Designing a nanobody against Mesoterricola thioredoxin

The nanobody covers a patch of Mesoterricola thioredoxin where a strand and the loop leading into it lie beside helices. This surface offers exposed backbone, nonpolar side chains and a few charged groups.

Target sequence: MSTPFPAVDDATFREAVASGTTLVDVWAPWCGACRTLGATLQQLAPALDPALKVVQLDSEANPATAAALGVLALPTLLLFRDGALVGRRVGALGRQGILAFVAGD

Starting nanobody: QVQLQESGGGLVQAGGSLRLSCAASGRTSYILTMGWFRQAPGKEREFVAAVDFLDDSTYYADSVKGRFTISRDNAKNTVFLQMNSLKPEDTAVYYCAGSVSIRGPQDESAYDYWGKGTQVTVSS

Each effect described here rests on how a model rates the predicted interface, so structures and outcomes are computed, not measured. Residues are numbered sequentially along each chain, without an antibody numbering scheme, and every mutation is in the binder.

At the start, the binder's CDR1 loop lays S29, Y30 and L32 against target F80 and the strand from L85 to R88. In CDR2, D52 and D55 form salt bridges with target R14, while L54 rests against the helices. CDR3 residues V100 to R103 follow target D82 to L85, with I102 also reaching target R14 and A18. This nanobody is the first working design, against which each step is compared until a variant replaces it.

1. Q: What does I102R/R103H do in CDR3? A: It comes out far behind in the prediction. Binder I102 sits against target R14, A18 and G83, and R103 forms a salt bridge with target D82. The variant has no reliable placement, so its contacts are unknown. Arginine may be repelled by target R14, and a mostly neutral histidine would probably weaken the bridge.

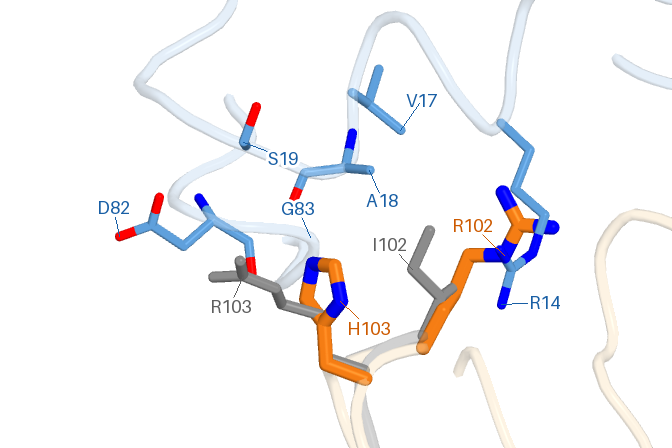
I102R/R103H laid onto the earlier pose, with old side chains gray, new ones orange and target residues, including R14, A18, D82 and G83, blue. Throughout, dashed lines are the polar contacts of just the one model drawn; the text goes by what most predictions agree on, which may be fewer bonds.

2. Q: How does S29D/S101G fare? A: The prediction puts it behind the working design. In CDR1, D29 keeps serine's contacts with target R88 and adds a salt bridge, while framework K76 gains a hydrogen bond to the backbone of target A68. In CDR3, however, glycine only grazes target A84, where serine packed, and I102 loses target A18. Looser CDR3 packing may outweigh the gains.

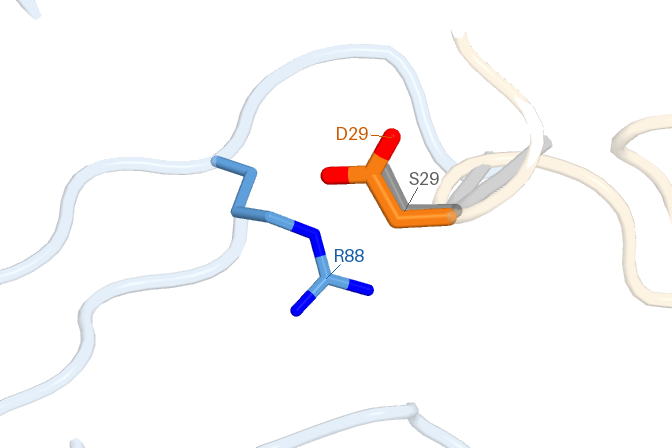
S29D beside target R88.

3. Q: What happens with L32F/I102F? A: This pair comes out far behind. Binder L32 normally meets target F80 and L85, and I102 fits between the target's helix and loop. The model cannot place the variant with confidence. Both positions stay nonpolar, so the bulk or shape of a ring may be the trouble, though either mutation could be responsible.

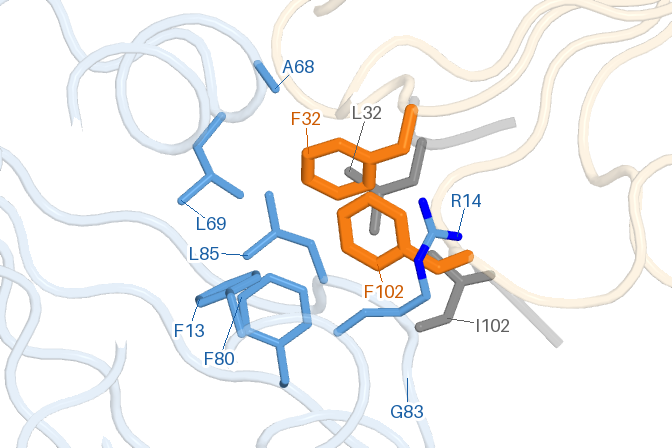
L32F/I102F among target residues including R14, F80, G83 and L85.

4. Q: Where does Y30L/V100I land? A: Far behind in the prediction. Binder Y30 lies along target L85 to R88 and hydrogen-bonds to the backbone of R88, while V100 pairs its backbone with that of target L85. No dependable pose emerges for the variant. Leucine lacks tyrosine's ring and hydroxyl, a plausible cause, but the larger side chain at 100 may contribute.

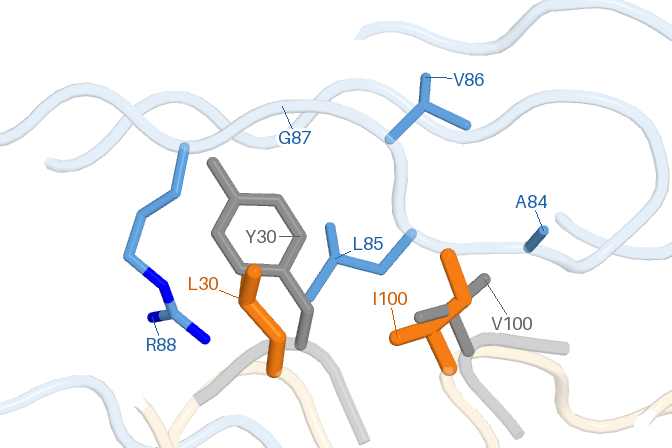
Y30L/V100I along target A84 to R88.

5. Q: What is the effect of L54R in CDR2? A: The variant comes out far behind. Leucine nestles against target F13, R14 and L69, and with arginine the model settles on no clear arrangement. A positive charge probably suits neither the nonpolar F13 and L69 nor the target's own arginine.

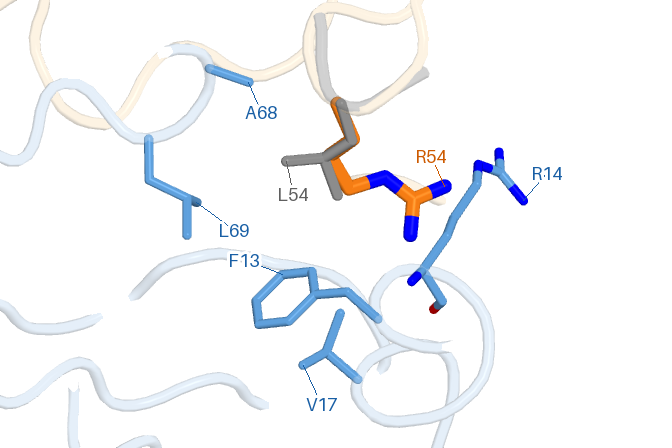
L54R laid onto the earlier pose, near target F13, R14 and L69.

6. Q: How does L32Y/L54F compare? A: It falls far behind in the prediction. Aromatic rings replace the leucine facing target F80 and L85 and the leucine facing target F13, R14 and L69. The resulting pose is too uncertain to read. Crowding is possible, but this step cannot separate the two mutations.

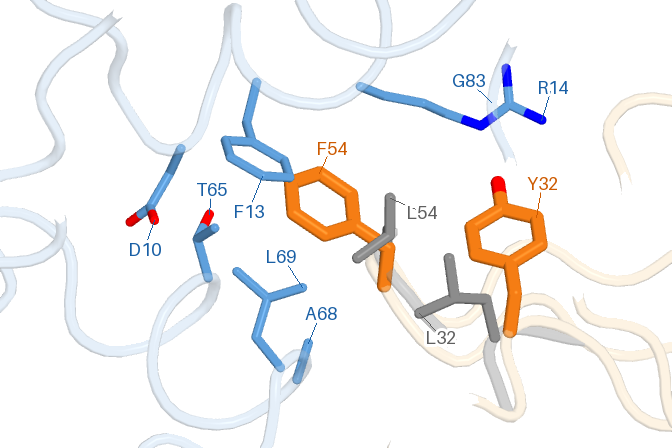
L32Y/L54F laid onto the earlier pose, near target F13, R14, L69 and G83.

7. Q: What follows from S29F/I102L? A: The design comes out far behind. Binder F29 still touches target R88 but loses the backbone hydrogen bond. L102 keeps only its backbone pairing with target G83, suggesting that isoleucine's branching matters. Elsewhere, Y30 stops packing against target R88 and L54 leaves target L69. A new hydrogen bond from binder K76 to target A68 does not appear to compensate.

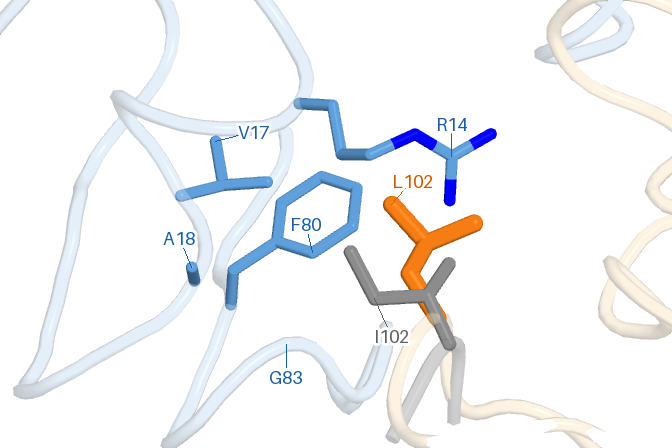
I102L with target R14, V17, A18, F80 and G83.

8. Q: What does S29D/D52E do? A: It comes out ahead in the prediction and becomes the working design. Binder D29 adds a salt bridge to target R88 while keeping serine's packing and backbone hydrogen bond. E52 maintains the bridge to target R14 with a longer side chain. The new charge pair is a plausible benefit, though neither mutation is tested alone. Since S29D also appears in step 2, its partner evidently matters.

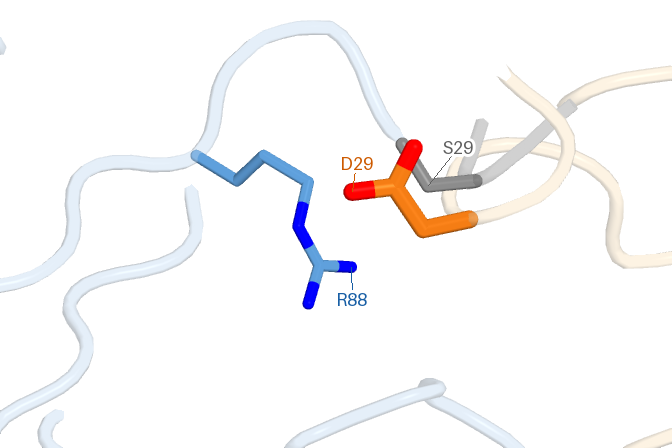
S29D beside target R88.

9. Q: How does Y30H fare in CDR1? A: The prediction leaves it far behind. Histidine still touches target L85 and R88, but loses V86, G87 and the hydrogen bond to the R88 backbone. Binder R103 also loses a hydrogen bond to the backbone of target D82. The smaller ring seems unable to span the strand as tyrosine does.

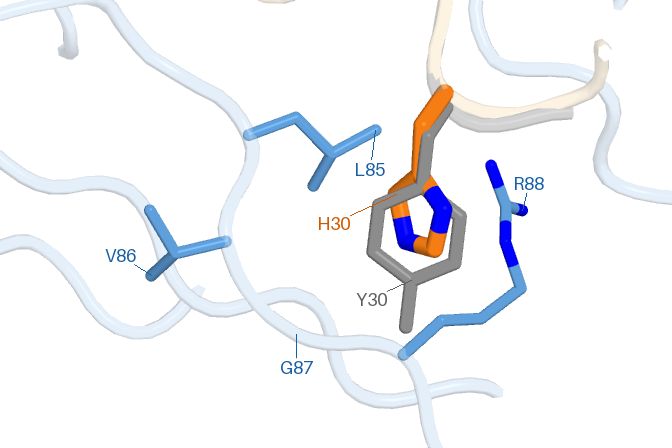
Y30H along target L85, V86, G87 and R88.

10. Q: What happens with E52Y/F53I in CDR2? A: It comes out far behind. Tyrosine leans on target R14 but cannot replace glutamate's salt bridge, and position 53 only brushes target A68 before and after. Target R14 also loses its packing with L54 and its hydrogen bond to the I102 backbone, although binder L32 gains contact with target L85. Disruption around R14 is the likeliest explanation.

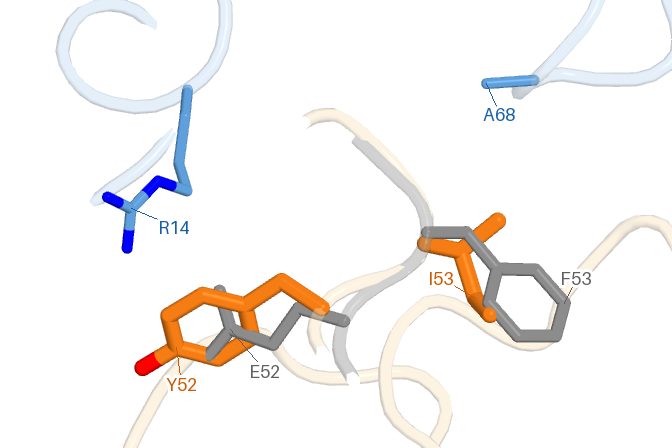
E52Y/F53I with target R14 and A68.

11. Q: Where does R27W land? A: Far behind the working design in the prediction. This CDR1 arginine makes only glancing contact with target R88, and tryptophan finds no lasting partner on the target. The contacts do not explain so large a drop.

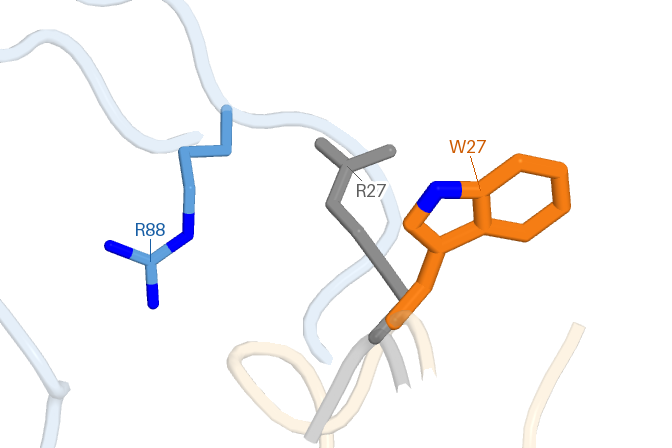
R27W with target R88.

12. Q: What is the effect of V100K in CDR3? A: It comes out ahead, and K100 joins D29 and E52 in the working design. Lysine makes the same backbone hydrogen bond with target L85 as valine, an interaction that needs no particular side chain. No new contact accounts for the gain.

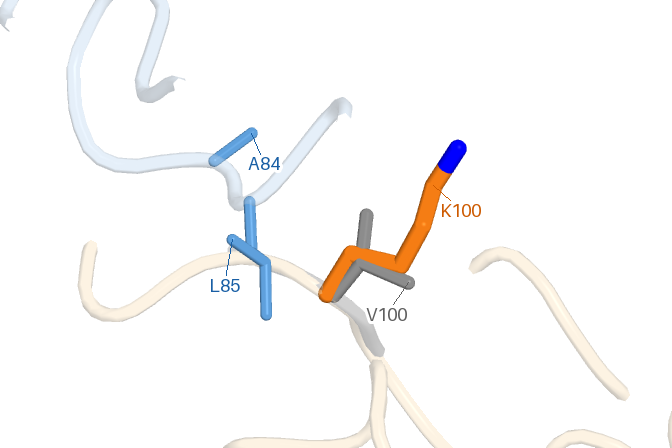
V100K beside target A84 and L85.

13. Q: How does Y30V/K100Y compare? A: This pair finishes far behind in the prediction. Both positions normally hold the target strand between L85 and R88, and the variant yields no trustworthy pose. Valine is probably too short to do the work of Y30, consistent with steps 4 and 9, though replacing K100 may add to the cost.

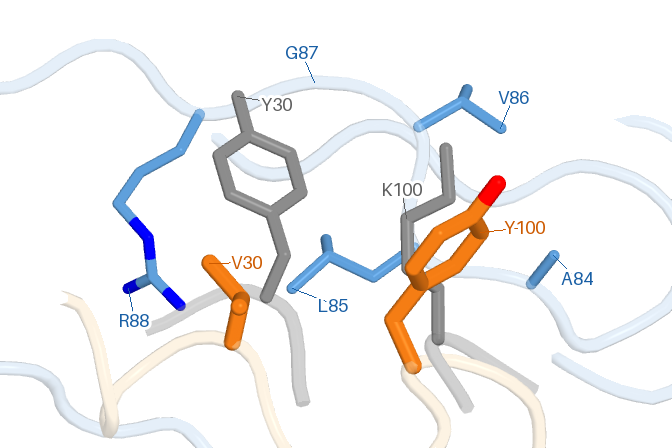
Y30V/K100Y along target A84 to R88.

14. Q: What follows from K100N/I102V? A: The variant comes out far behind. Binder N100 keeps the backbone pairing with target L85 and adds a side-chain hydrogen bond to it, and D55 regains a salt bridge with target R14. However, the shorter V102 loses target A18 and the backbone hydrogen bond to R14, while R103 loses its bridge to target D82. The added polar contacts apparently cannot make up for a less well seated CDR3.

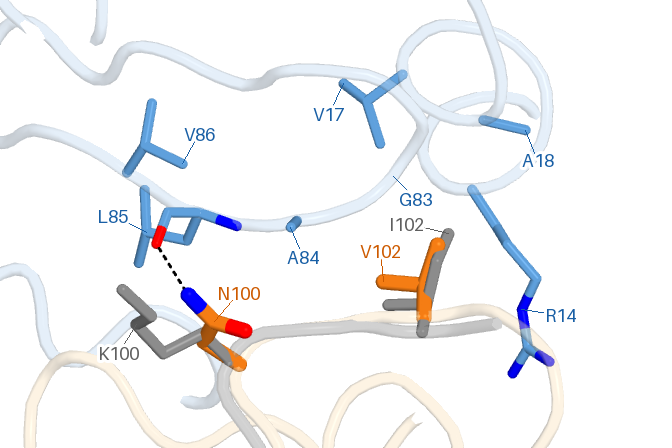
K100N/I102V near target R14, A18, G83 and L85.

15. Q: What does I102T do? A: It comes out behind in the prediction. Threonine preserves the backbone hydrogen bonds and adds a side-chain bond to target G83, but gives up packing against target A18 and G83. Binder E52, D55 and Y59 all gain contacts with target R14. The drop despite these additions suggests that nonpolar packing at 102 is worth more than extra polar bonds.

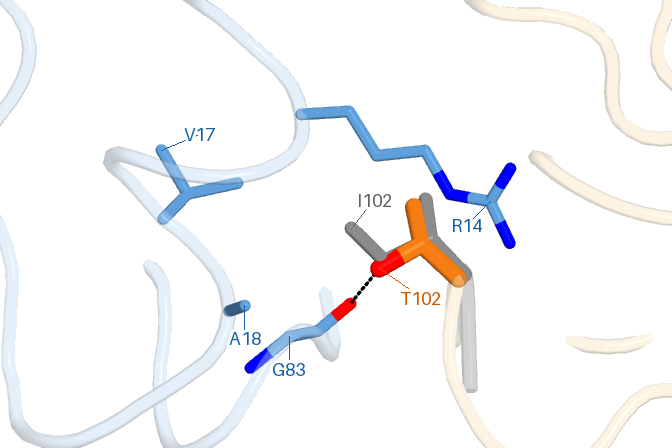
I102T with target R14, V17, A18 and G83.

16. Q: How does L54F fare by itself? A: The prediction places it behind. The ring keeps target F13 and R14 but trades L69 for T65. Binder I102 gains target F13 while losing A18 and its hydrogen bond to R14, and S101 leaves target A84. Binder D55 and K100 gain contacts with target R14 and L85, respectively. The larger side chain seems to rearrange its neighbours at a net cost.

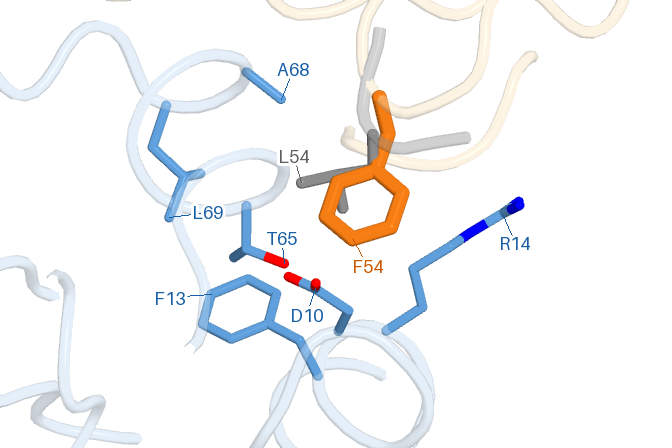
L54F near target F13, R14, T65 and L69.

17. Q: What happens with D29E? A: It comes out behind. Glutamate keeps the packing and backbone hydrogen bond with target R88, but the salt bridge disappears. Because the charge is unchanged, aspartate's shorter reach probably positions the acid better.

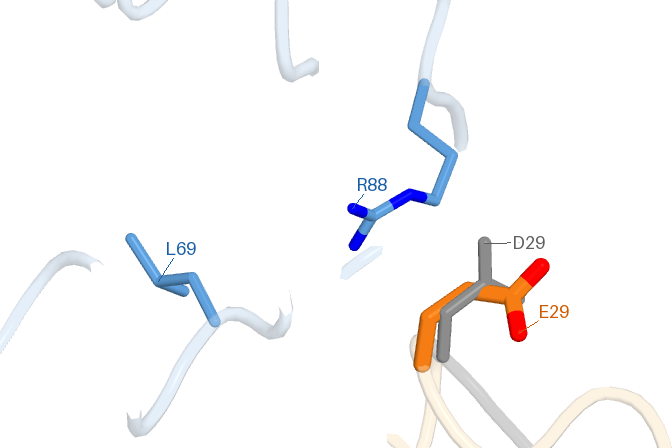
D29E with target L69 and R88.

18. Q: Where does D29R/Y30K land? A: Far behind in the prediction. The mutations remove both the acid paired with target R88 and the ring lying along the strand. The variant's placement is unresolved, but repulsion between the new positive charges and target R88 could compound those losses.

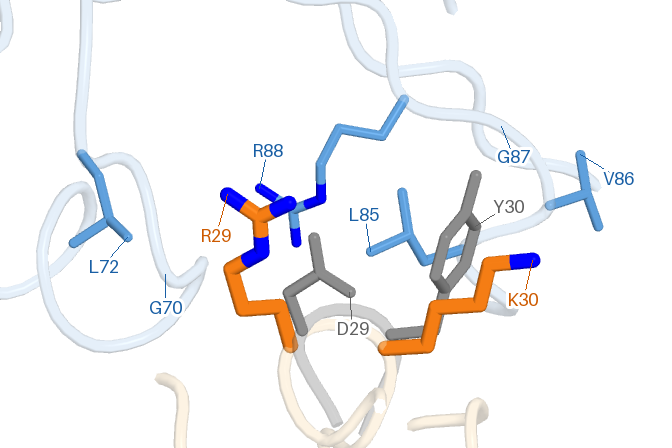
D29R/Y30K near target L85, V86, G87 and R88.

19. Q: What is the effect of D55L/A110K? A: It comes out ahead, and both mutations enter the working design. By this stage binder D55 hardly reaches target R14, whereas leucine packs against it, perhaps using the nonpolar stretch of the arginine side chain. Position 110 in CDR3 has no stable target contact before or after. The new packing may explain the gain, but a contribution from K110 cannot be excluded.

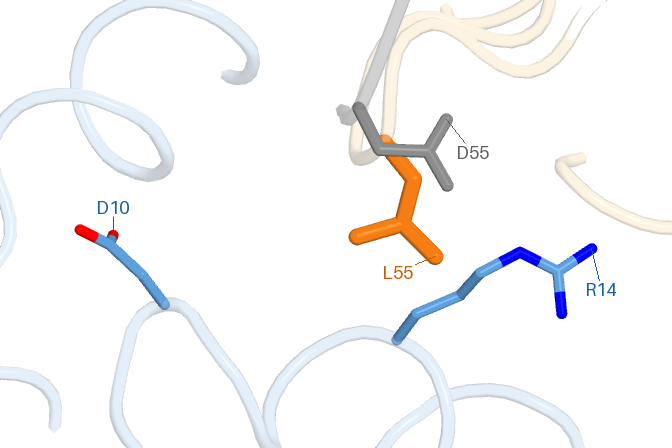
D55L with target D10 and R14.

The best design overall is the one from step 19. It carries S29D/D52E/D55L/V100K/A110K and comes out far ahead of the starting nanobody in the prediction, with a confidently modelled interface.

Final sequence: QVQLQESGGGLVQAGGSLRLSCAASGRTDYILTMGWFRQAPGKEREFVAAVEFLLDSTYYADSVKGRFTISRDNAKNTVFLQMNSLKPEDTAVYYCAGSKSIRGPQDESKYDYWGKGTQVTVSS

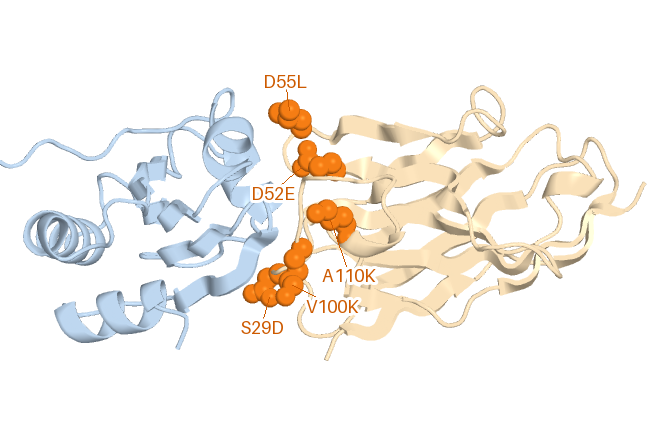
The whole final complex, with the target pale blue, the binder pale orange and side chains that differ from the start as orange spheres.

The predictions favor a binder that covers the target's strand and fits closely against its helices. Tyrosine at 30 spans target L85 to R88, leucine at 54 meets target F13, R14 and L69, and isoleucine at 102 links target R14 and A18 with G83. Every variant that changes one of these falls behind, even with a similar side chain. Leucine at 32 covers target F80, though its replacements are tested only in pairs.

Around the target's arginines, the favored arrangement is aspartate at 29 for R88, and glutamate at 52 with leucine at 55 for R14. Position 100 holds target L85 through its backbone. Lysine is preferred there to valine, and arginine to tryptophan at 27, for reasons the contacts leave open.

The predictions argue against positive charge at 54, larger rings at the closely fitted nonpolar positions, smaller side chains at 30 or 102, and removal of the acids at 29 and 52, although some of this evidence comes from paired mutations. They also disfavor trading away CDR3 packing for extra hydrogen bonds.